A nanobody against an EVE domain-containing protein

A tryptophan sits in a loop near the amino terminus of the target, an EVE domain-containing protein, offering a broad aromatic face at a site made mostly of loops. This study follows successive mutations of a nanobody modelled against that site. All structures and outcomes come from computation, and none is a laboratory measurement.

Target sequence: MSYWLVKSEPSVWSWDQQVAKGSKGEAWTGVRNYTARQNLVAMKKGELAFYYHSNEGKEIVGIAEIIKEAYPDPTDKTGKFVCVDIKAHKPFKTPVTLAAIKVDPKLAEMALVKQSRLSVQPVTPEEWKHICKLGGV

Starting nanobody: EVQLVESGGGLVQPGGSLRLSCAASDYIDERSATGWYRQAPGKGREFVAAIAYDDRTTYADSVKGRFTISRDNSKNTVYLQMNSLRAEDTAVYYCAAWFRGSDDEKYWGQGTQVTVSS

Predicted starting complex, target first:
């Protein structure tokens, strides 16, 4: 089972807005980076992703679940990019800030730290477990 | 790919008004924001204003009460109404668009010059 992280500016699409979509979830559209696209293609239904608030938030606030595997992104007229559907799965009890992640030696090689421009990225099982502990889940 | 074209810049006296337009070549995704940045000579780009897909607006403190951002979805166009212009508002104004899934990879227009001078 693979673990993931997805980024969203809370001013564009927040965790609370994602929670409000309920079990129906939301198509995760708008990805235009090829590496992020390939990560979406690799996602399997039932896999989990950290929900990271970028820009204004800079913290992981919850866990989302992939509920539909990759299909053409309807907002992309070129046909090159894909989306998945996600739903909110579980909120963190304590948000885990980027600042805390950057100083944690267990997370030094995390893609969130090393590839700051990648909006959809893999998380290792060890990183996943550690961050869940920090977030109280 | 979204292409953004700014227009409406020019020379204006202090206290005057200008309306900038940003036309998108393609529709803007439901989960997105469009906004304005500006760059004065010798400075970095600074945020001016943004409007999200659900009409939530955000303004830099330096322009609150003087600038208004709005959107016409039928024309894929975002407007920046700039009132009570000051010399310090002189800059190249850039339209930008960003999406939920690609916020670190903003789309940028070419820029339009605004000059406030007596």
């Amino acid at each position: 089972m693979s673990y993931w992280l997805v980024k969203s500016e809370p001013s564009v699409w927040s965790w609370d807005q994602q929670v409000a979509k309920g079990s129906k979830g939301e198509a995760w559209t708008g990805v235009r980076n090829y590496t992020a696209r390939q990560n979406l293609v690799a996602m399997k239904k039932g896999e989990l992703a950290f929900y990271y608030h970028s820009n204004e938030g800079k913290e992981i606030v919850g866990i989302a679940e992939i509920i539909k595997e990759a299909y053409p992104d309807p907002t992309d007229k070129t046909g090159k990019f894909v989306c998945v559907d996600i739903k909110a799965h579980k909120p963190f009890k304590t948000p885990v800030t980027l600042a805390a992640i950057k100083v944690d030696p267990k997370l030094a090689e995390m893609a969130l730290v090393k590839q700051s421009r990648l909006s959809v990225q893999p998380v290792t099982p060890e990183e996943w477990k550690h961050i869940c502990k920090l977030g109280g889940v | 790919e979204v292409q953004l074209v700014e227009s409406g810049g020019g020379l204006v006296q202090p206290g005057g008004s200008l309306r900038l337009s940003c036309a998108a070549s393609d529709y803007i995704d439901e989960r997105s924001a469009t906004g304005w940045y500006r760059q004065a000579p010798g400075k970095g780009r600074e945020f001016v204003a943004a409007i999200a897909y659900d009409d939530r607006t955000t303004y830099a403190d330096s322009v609150k009460g003087r600038f208004t951002i709005s959107r016409d979805n039928s024309k894929n166009t975002v407007y920046l109404q700039m009132n009570s212009l000051r010399a310090e508002d002189t800059a190249v104004y850039y339209c930008a668009a960003w999406f939920r899934g690609s916020d670190d990879e903003k789309y940028w227009g070419q820029g339009t010059q605004v000059t406030v001078s007596s």

Numbering is sequential along each chain, not by an antibody scheme. The target's tryptophan is W13, and binder R31 in CDR1, Y53 in CDR2 and R100 in CDR3 all rest against it. Both arginines also form salt bridges with target E26. Mutations always refer to the binder, and each design is made from and compared with the incumbent, the best design so far.

The first design carries I28T in CDR1, where the isoleucine has no steady contact with the target. Its predicted interface is better than the starting one, and it becomes the incumbent. The threonine only grazes target T75 and K77, while binder D26 loses its salt bridge to K77 and CDR3 loses contacts with target G30. A small polar residue may suit this edge, but the contacts do not explain the gain.

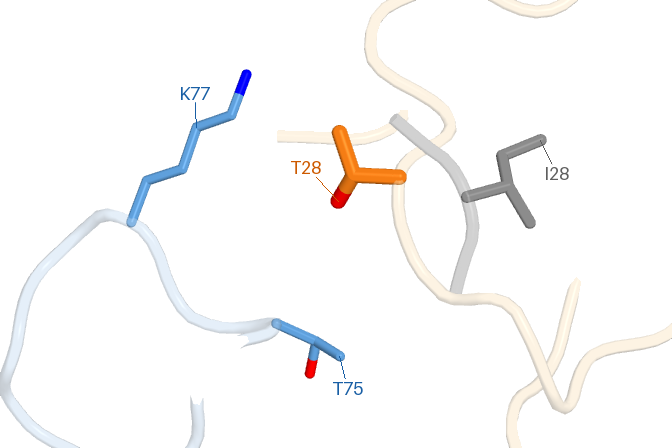
I28T beside target T75 and K77, with the old side chain gray, the new one orange and target residues blue. The close-ups each come from a single predicted structure, whose polar contacts are dashed; the text counts only contacts that most of the models share.

S32V+R56W changes a CDR1 serine that brushes target V12 and a CDR2 arginine that hydrogen-bonds to the backbone of target S11 and V12. Assuming the binder acquires both, the complex is expected to be far less stable. No reliable binding geometry emerges. Tryptophan probably cannot reproduce arginine's hydrogen bonds, though either mutation could be responsible.

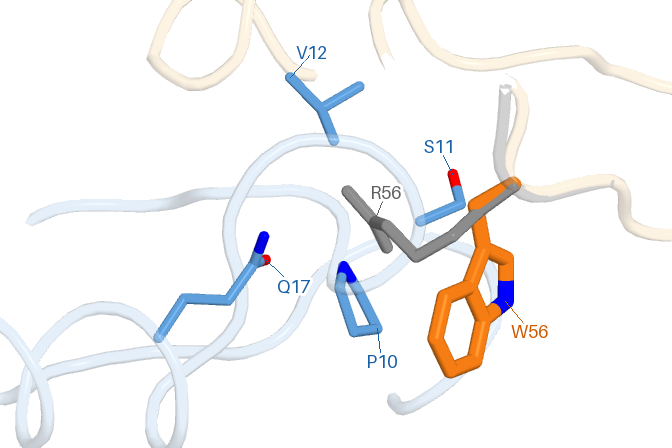
R56W laid onto the earlier design's pose, near target P10, S11, V12 and Q17.

T28D replaces the threonine lying lightly against target T75 and K77. Basically, it pushes predicted binding sharply downward, and the model cannot place the binder with confidence. An acid might seem a natural partner for K77, so proximity to an opposite charge is a poor guide here.

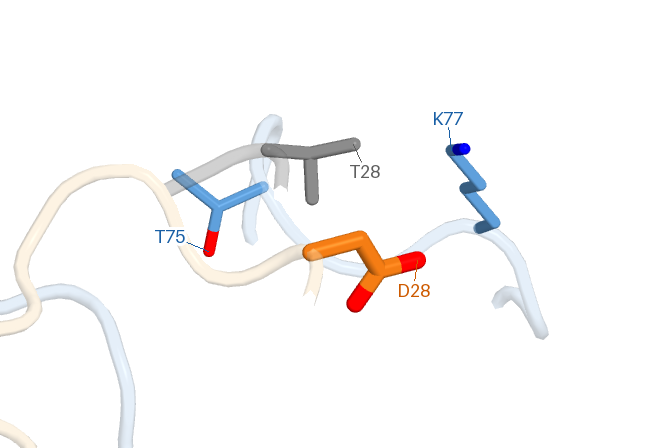
T28D beside target T75 and K77.

T28W+R31F+R100I alters the same threonine and both arginines that join target W13 and E26. R100 also packs against target W28 and hydrogen-bonds to target T29 and the A27 backbone. The predicted interface is far worse than the incumbent's, with no dependable arrangement. Hydrophobic side chains could cover a tryptophan, but they presumably leave E26 without a charged partner.

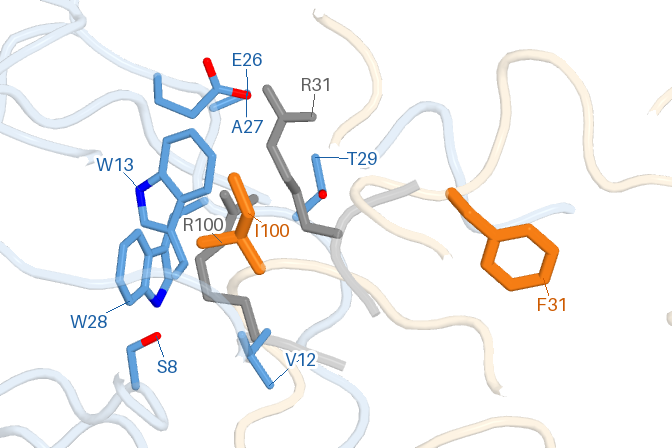
R100I and R31F among target residues including W13, E26, W28 and T29.

R31Y+F99Y+R100P replaces those arginines again, along with a CDR3 phenylalanine that skims target V12. With these mutations, the modelled complex is much less stable and its geometry uncertain. Both positive charges are again gone, and proline may also distort CDR3.

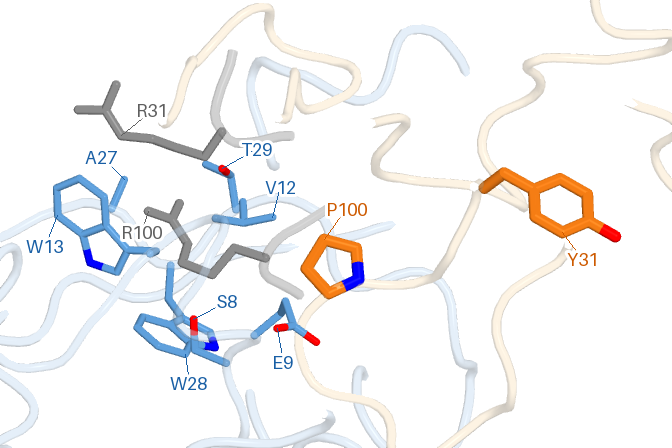
R100P and R31Y near target V12, W13, W28 and T29.

S32W+D54G changes two light contacts, the serine's with target V12 and a CDR2 aspartate's with target Q17. The pair drives predicted binding steeply down, leaving no trustworthy pose. The indole may be too bulky, or the glycine may loosen CDR2.

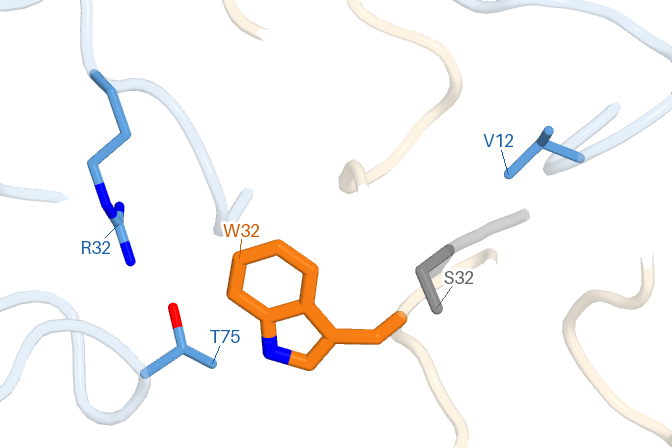
S32W with target V12, R32 and T75.

S32D changes the serine beside target V12 on its own. The computed interface is far poorer than the incumbent's, and the binder finds no convincing position. A carboxylate is plausibly costly next to a nonpolar side chain.

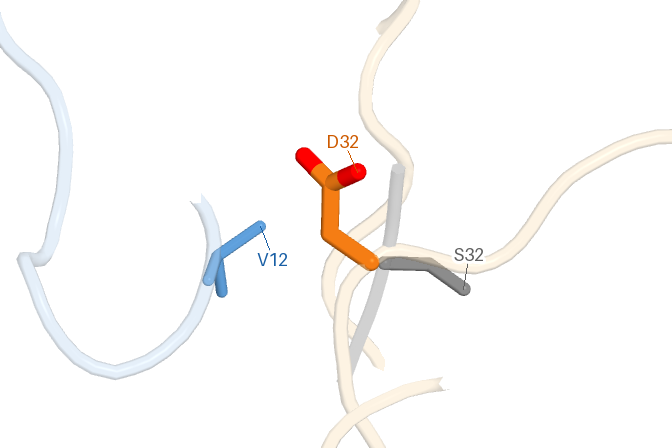
S32D laid onto the earlier design's pose, beside target V12.

S32I puts a hydrophobic residue at the same light contact with target V12. Given this mutation, the complex is predicted to be less stable. The isoleucine makes no steady target contact, binder R56 loses its hydrogen bond to V12, and binder R100 lets go of target E26. Every replacement tried here is larger than serine, which suggests that extra volume disturbs the surrounding loops.

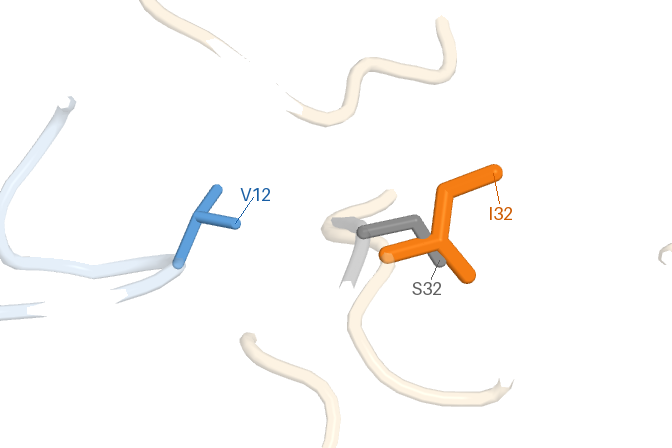
S32I beside target V12.

F99Y+D103G alters two CDR3 residues with only glancing contacts, the phenylalanine at target V12 and the aspartate at target K7, S54 and S119. Together they move predicted binding upward, and this design becomes the incumbent. Y99 brushes target V12 and G30, while G103 keeps the aspartate's neighbors and adds target E9 and N55. Removing an acid near E9 may ease repulsion, but neither mutation is tested alone.

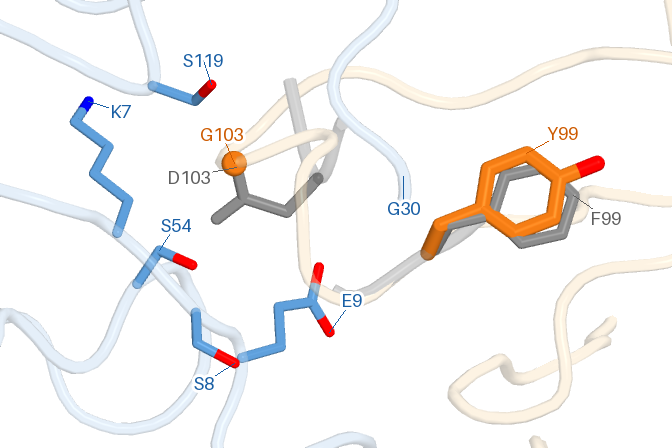
D103G and F99Y with target K7, S8, E9, G30, S54 and S119.

D29F+R56V replaces a CDR1 aspartate packed against target T75 and the arginine bonded to the target's S11 and V12 backbone. The predicted interface falls far short of the incumbent's. F29 finds no lasting contact and V56 only grazes target Q17. Binder R31 leaves target W13 for T75, and binder R100 loses its hydrogen bond to target T29. Valine cannot donate side-chain hydrogen bonds, so a lost anchor may underlie the shift.

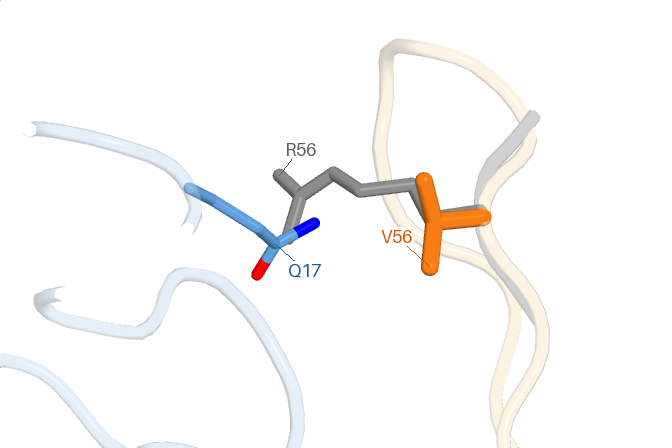
R56V near target Q17, with the old binder laid onto the new pose.

T58K+R100K+E105D changes a CDR2 threonine with no steady contact, the arginine lying against target W13, E26 and W28, and a CDR3 glutamate now paired with target R117. Assuming the binder acquires all three, the complex is predicted to be far more stable, making this the new incumbent. K58 packs against target E56 and forms a salt bridge with it. K100 keeps the tryptophan packing, the E26 salt bridge and the A27 hydrogen bond, and its backbone bonds to target S8. D105 only grazes R117, while binder S102 and D104 gain hydrogen bonds to the backbone of target G30 and N55, respectively. The new ion pair and a better seated CDR3 are plausible causes, though credit cannot be divided.

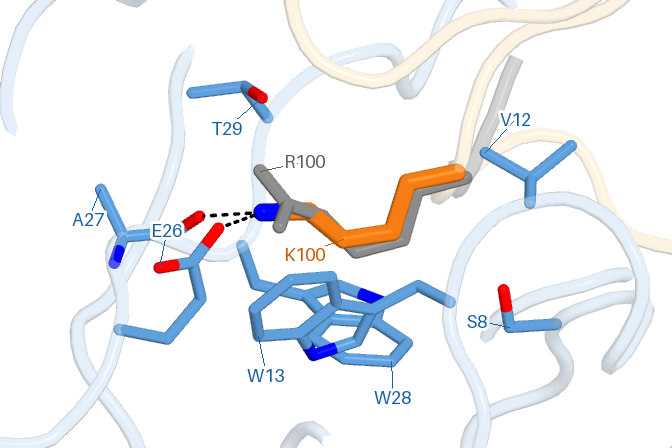
R100K among target residues including S8, W13, E26, A27, W28 and T29.

R31Y+A52S+W98Q alters the arginine at target W13 and E26, a CDR2 alanine brushing target S11, and a CDR3 tryptophan that covers target E9 and V12 and hydrogen-bonds to E9. The set pushes predicted binding far downward. Q98 retains the tryptophan's contacts and S52 adds only light ones, but Y31 lies against target A27, T29, P74 and T75 instead. Binder Y53 and R56 lose their hydrogen bonds, suggesting that the disturbance spreads into CDR2.

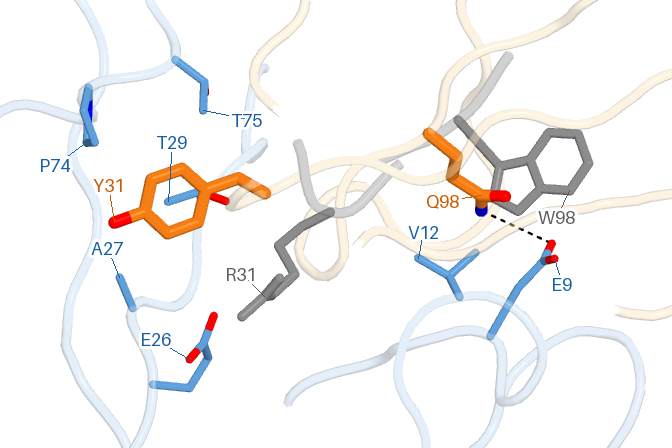
R31Y and W98Q with target E9, V12, E26, A27, T29, P74 and T75.

R31K+R56Y+G103S changes the arginine at target W13 and E26, the arginine at the target's S11 and V12 backbone, and the glycine near target E9. The modelled interface is much worse than the incumbent's, with no credible pose. Lysine preserves the charge at position 31, so the cause may be its different shape, the loss of R56 or crowding at position 103.

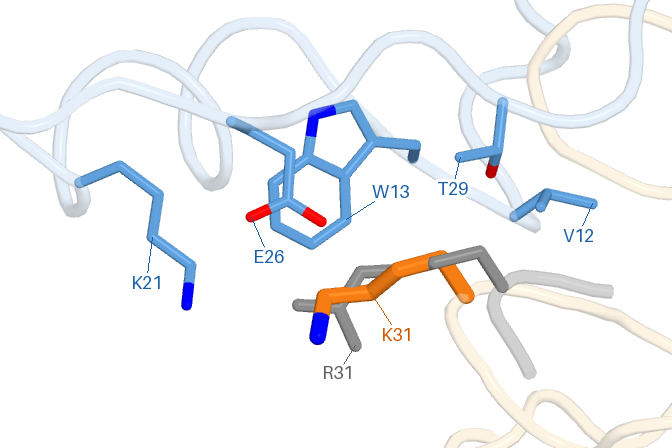
R31K near target V12, W13, K21, E26 and T29.

W98Q by itself replaces the tryptophan covering target E9 and V12. With this mutation, the complex is expected to be far less stable. The glutamine only skims target E9, V12 and N55. Binder R56 loses both backbone partners, and binder K58 stops packing against target E56. The large ring probably holds the binder where CDR2 can make these contacts.

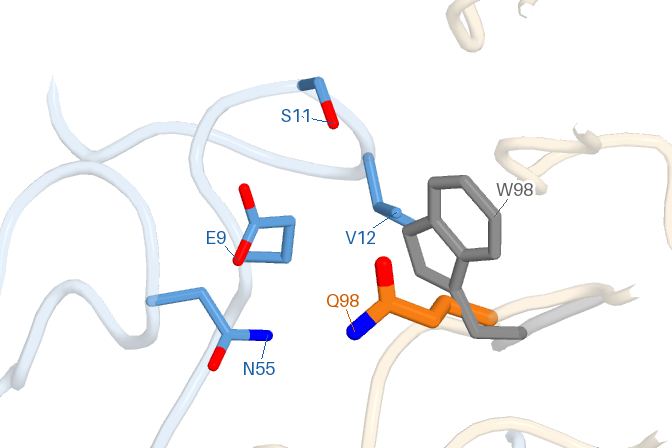
W98Q with target E9, S11, V12 and N55.

Y99L+G101D changes the tyrosine, now packed against target G30, and a CDR3 glycine whose backbone hydrogen-bonds to target T29 and S119. Predicted binding drops steeply, and no pose can be trusted. A backbone this close to the target probably leaves little room for a side chain, though losing the aromatic ring may also matter.

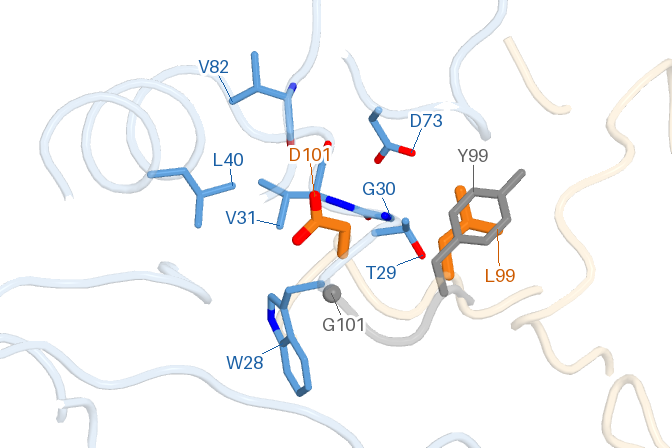
G101D and Y99L laid onto the earlier design's pose, near target W28, T29, G30 and V31.

K100N+G103Q+D104Q replaces the lysine at target W13, E26 and W28, the glycine near target E9, and an aspartate that bonds to the target's N55 backbone despite lying close to E9. The predicted interface is far inferior to the incumbent's, and the binder's placement is unresolved. Asparagine lacks the reach and charge that arginine and lysine share, which may outweigh any relief from removing the acid.

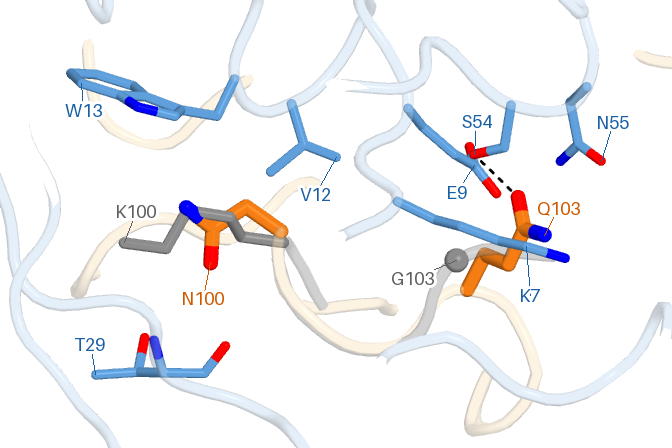
K100N and G103Q with target K7, E9, V12, W13, T29, S54 and N55.

Y53S+W98R replaces the tyrosine that packs against target W13 and hydrogen-bonds to target Q17, and the tryptophan over target E9 and V12. If the binder takes both, the computed complex is far less stable. R98 forms a salt bridge with E9, and S53 bonds to the target's S11 and V12 backbone. Binder R56 loses those same partners, however, and binder K58 no longer packs against target E56. The new polar contacts apparently cannot replace two aromatic rings.

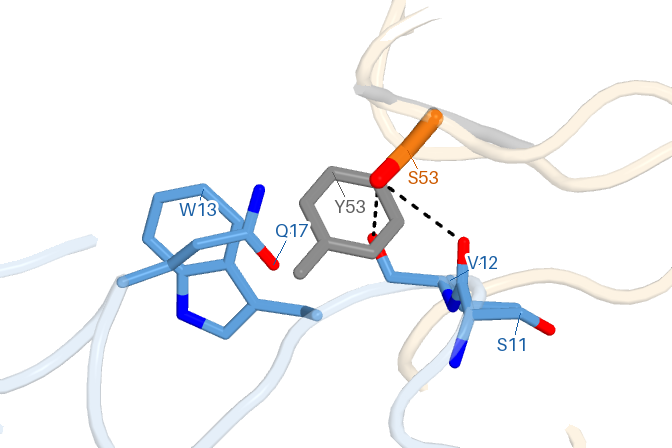
Y53S near target S11, V12, W13 and Q17, with the old binder laid onto the new pose.

The best design overall carries I28T+T58K+F99Y+R100K+D103G+E105D. Its predicted interface is confidently modelled and far better than that of the starting nanobody.

Final nanobody: EVQLVESGGGLVQPGGSLRLSCAASDYTDERSATGWYRQAPGKGREFVAAIAYDDRTKYADSVKGRFTISRDNSKNTVYLQMNSLRAEDTAVYYCAAWYKGSGDDKYWGQGTQVTVSS

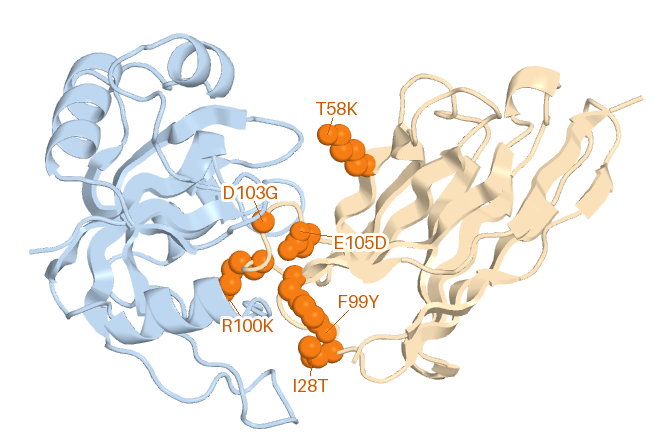
The final complex, with the target pale blue, the binder pale orange and side chains that differ from the start as orange spheres.

For this target, the predictions favor long, positively charged side chains at binder positions 31 and 100, which can lie against target W13 while pairing with target E26. The best design has arginine and lysine there, respectively. They also favor aromatic binder residues, with W98 over target E9 and V12, Y53 at target W13 and Q17, and Y99 against target G30. Binder R56 holds the target's S11 and V12 backbone, while binder K58 and K106 meet target E56 and E9. Small residues suit the rest, namely binder T28, S32, G101 and G103.

The predictions argue against an acid at binder position 28, anything larger than serine at 32, and a polar replacement for W98. Designs that remove R31, R56 or the charge at 100 also fare badly, although those mutations always come with others, so the case for each is less certain.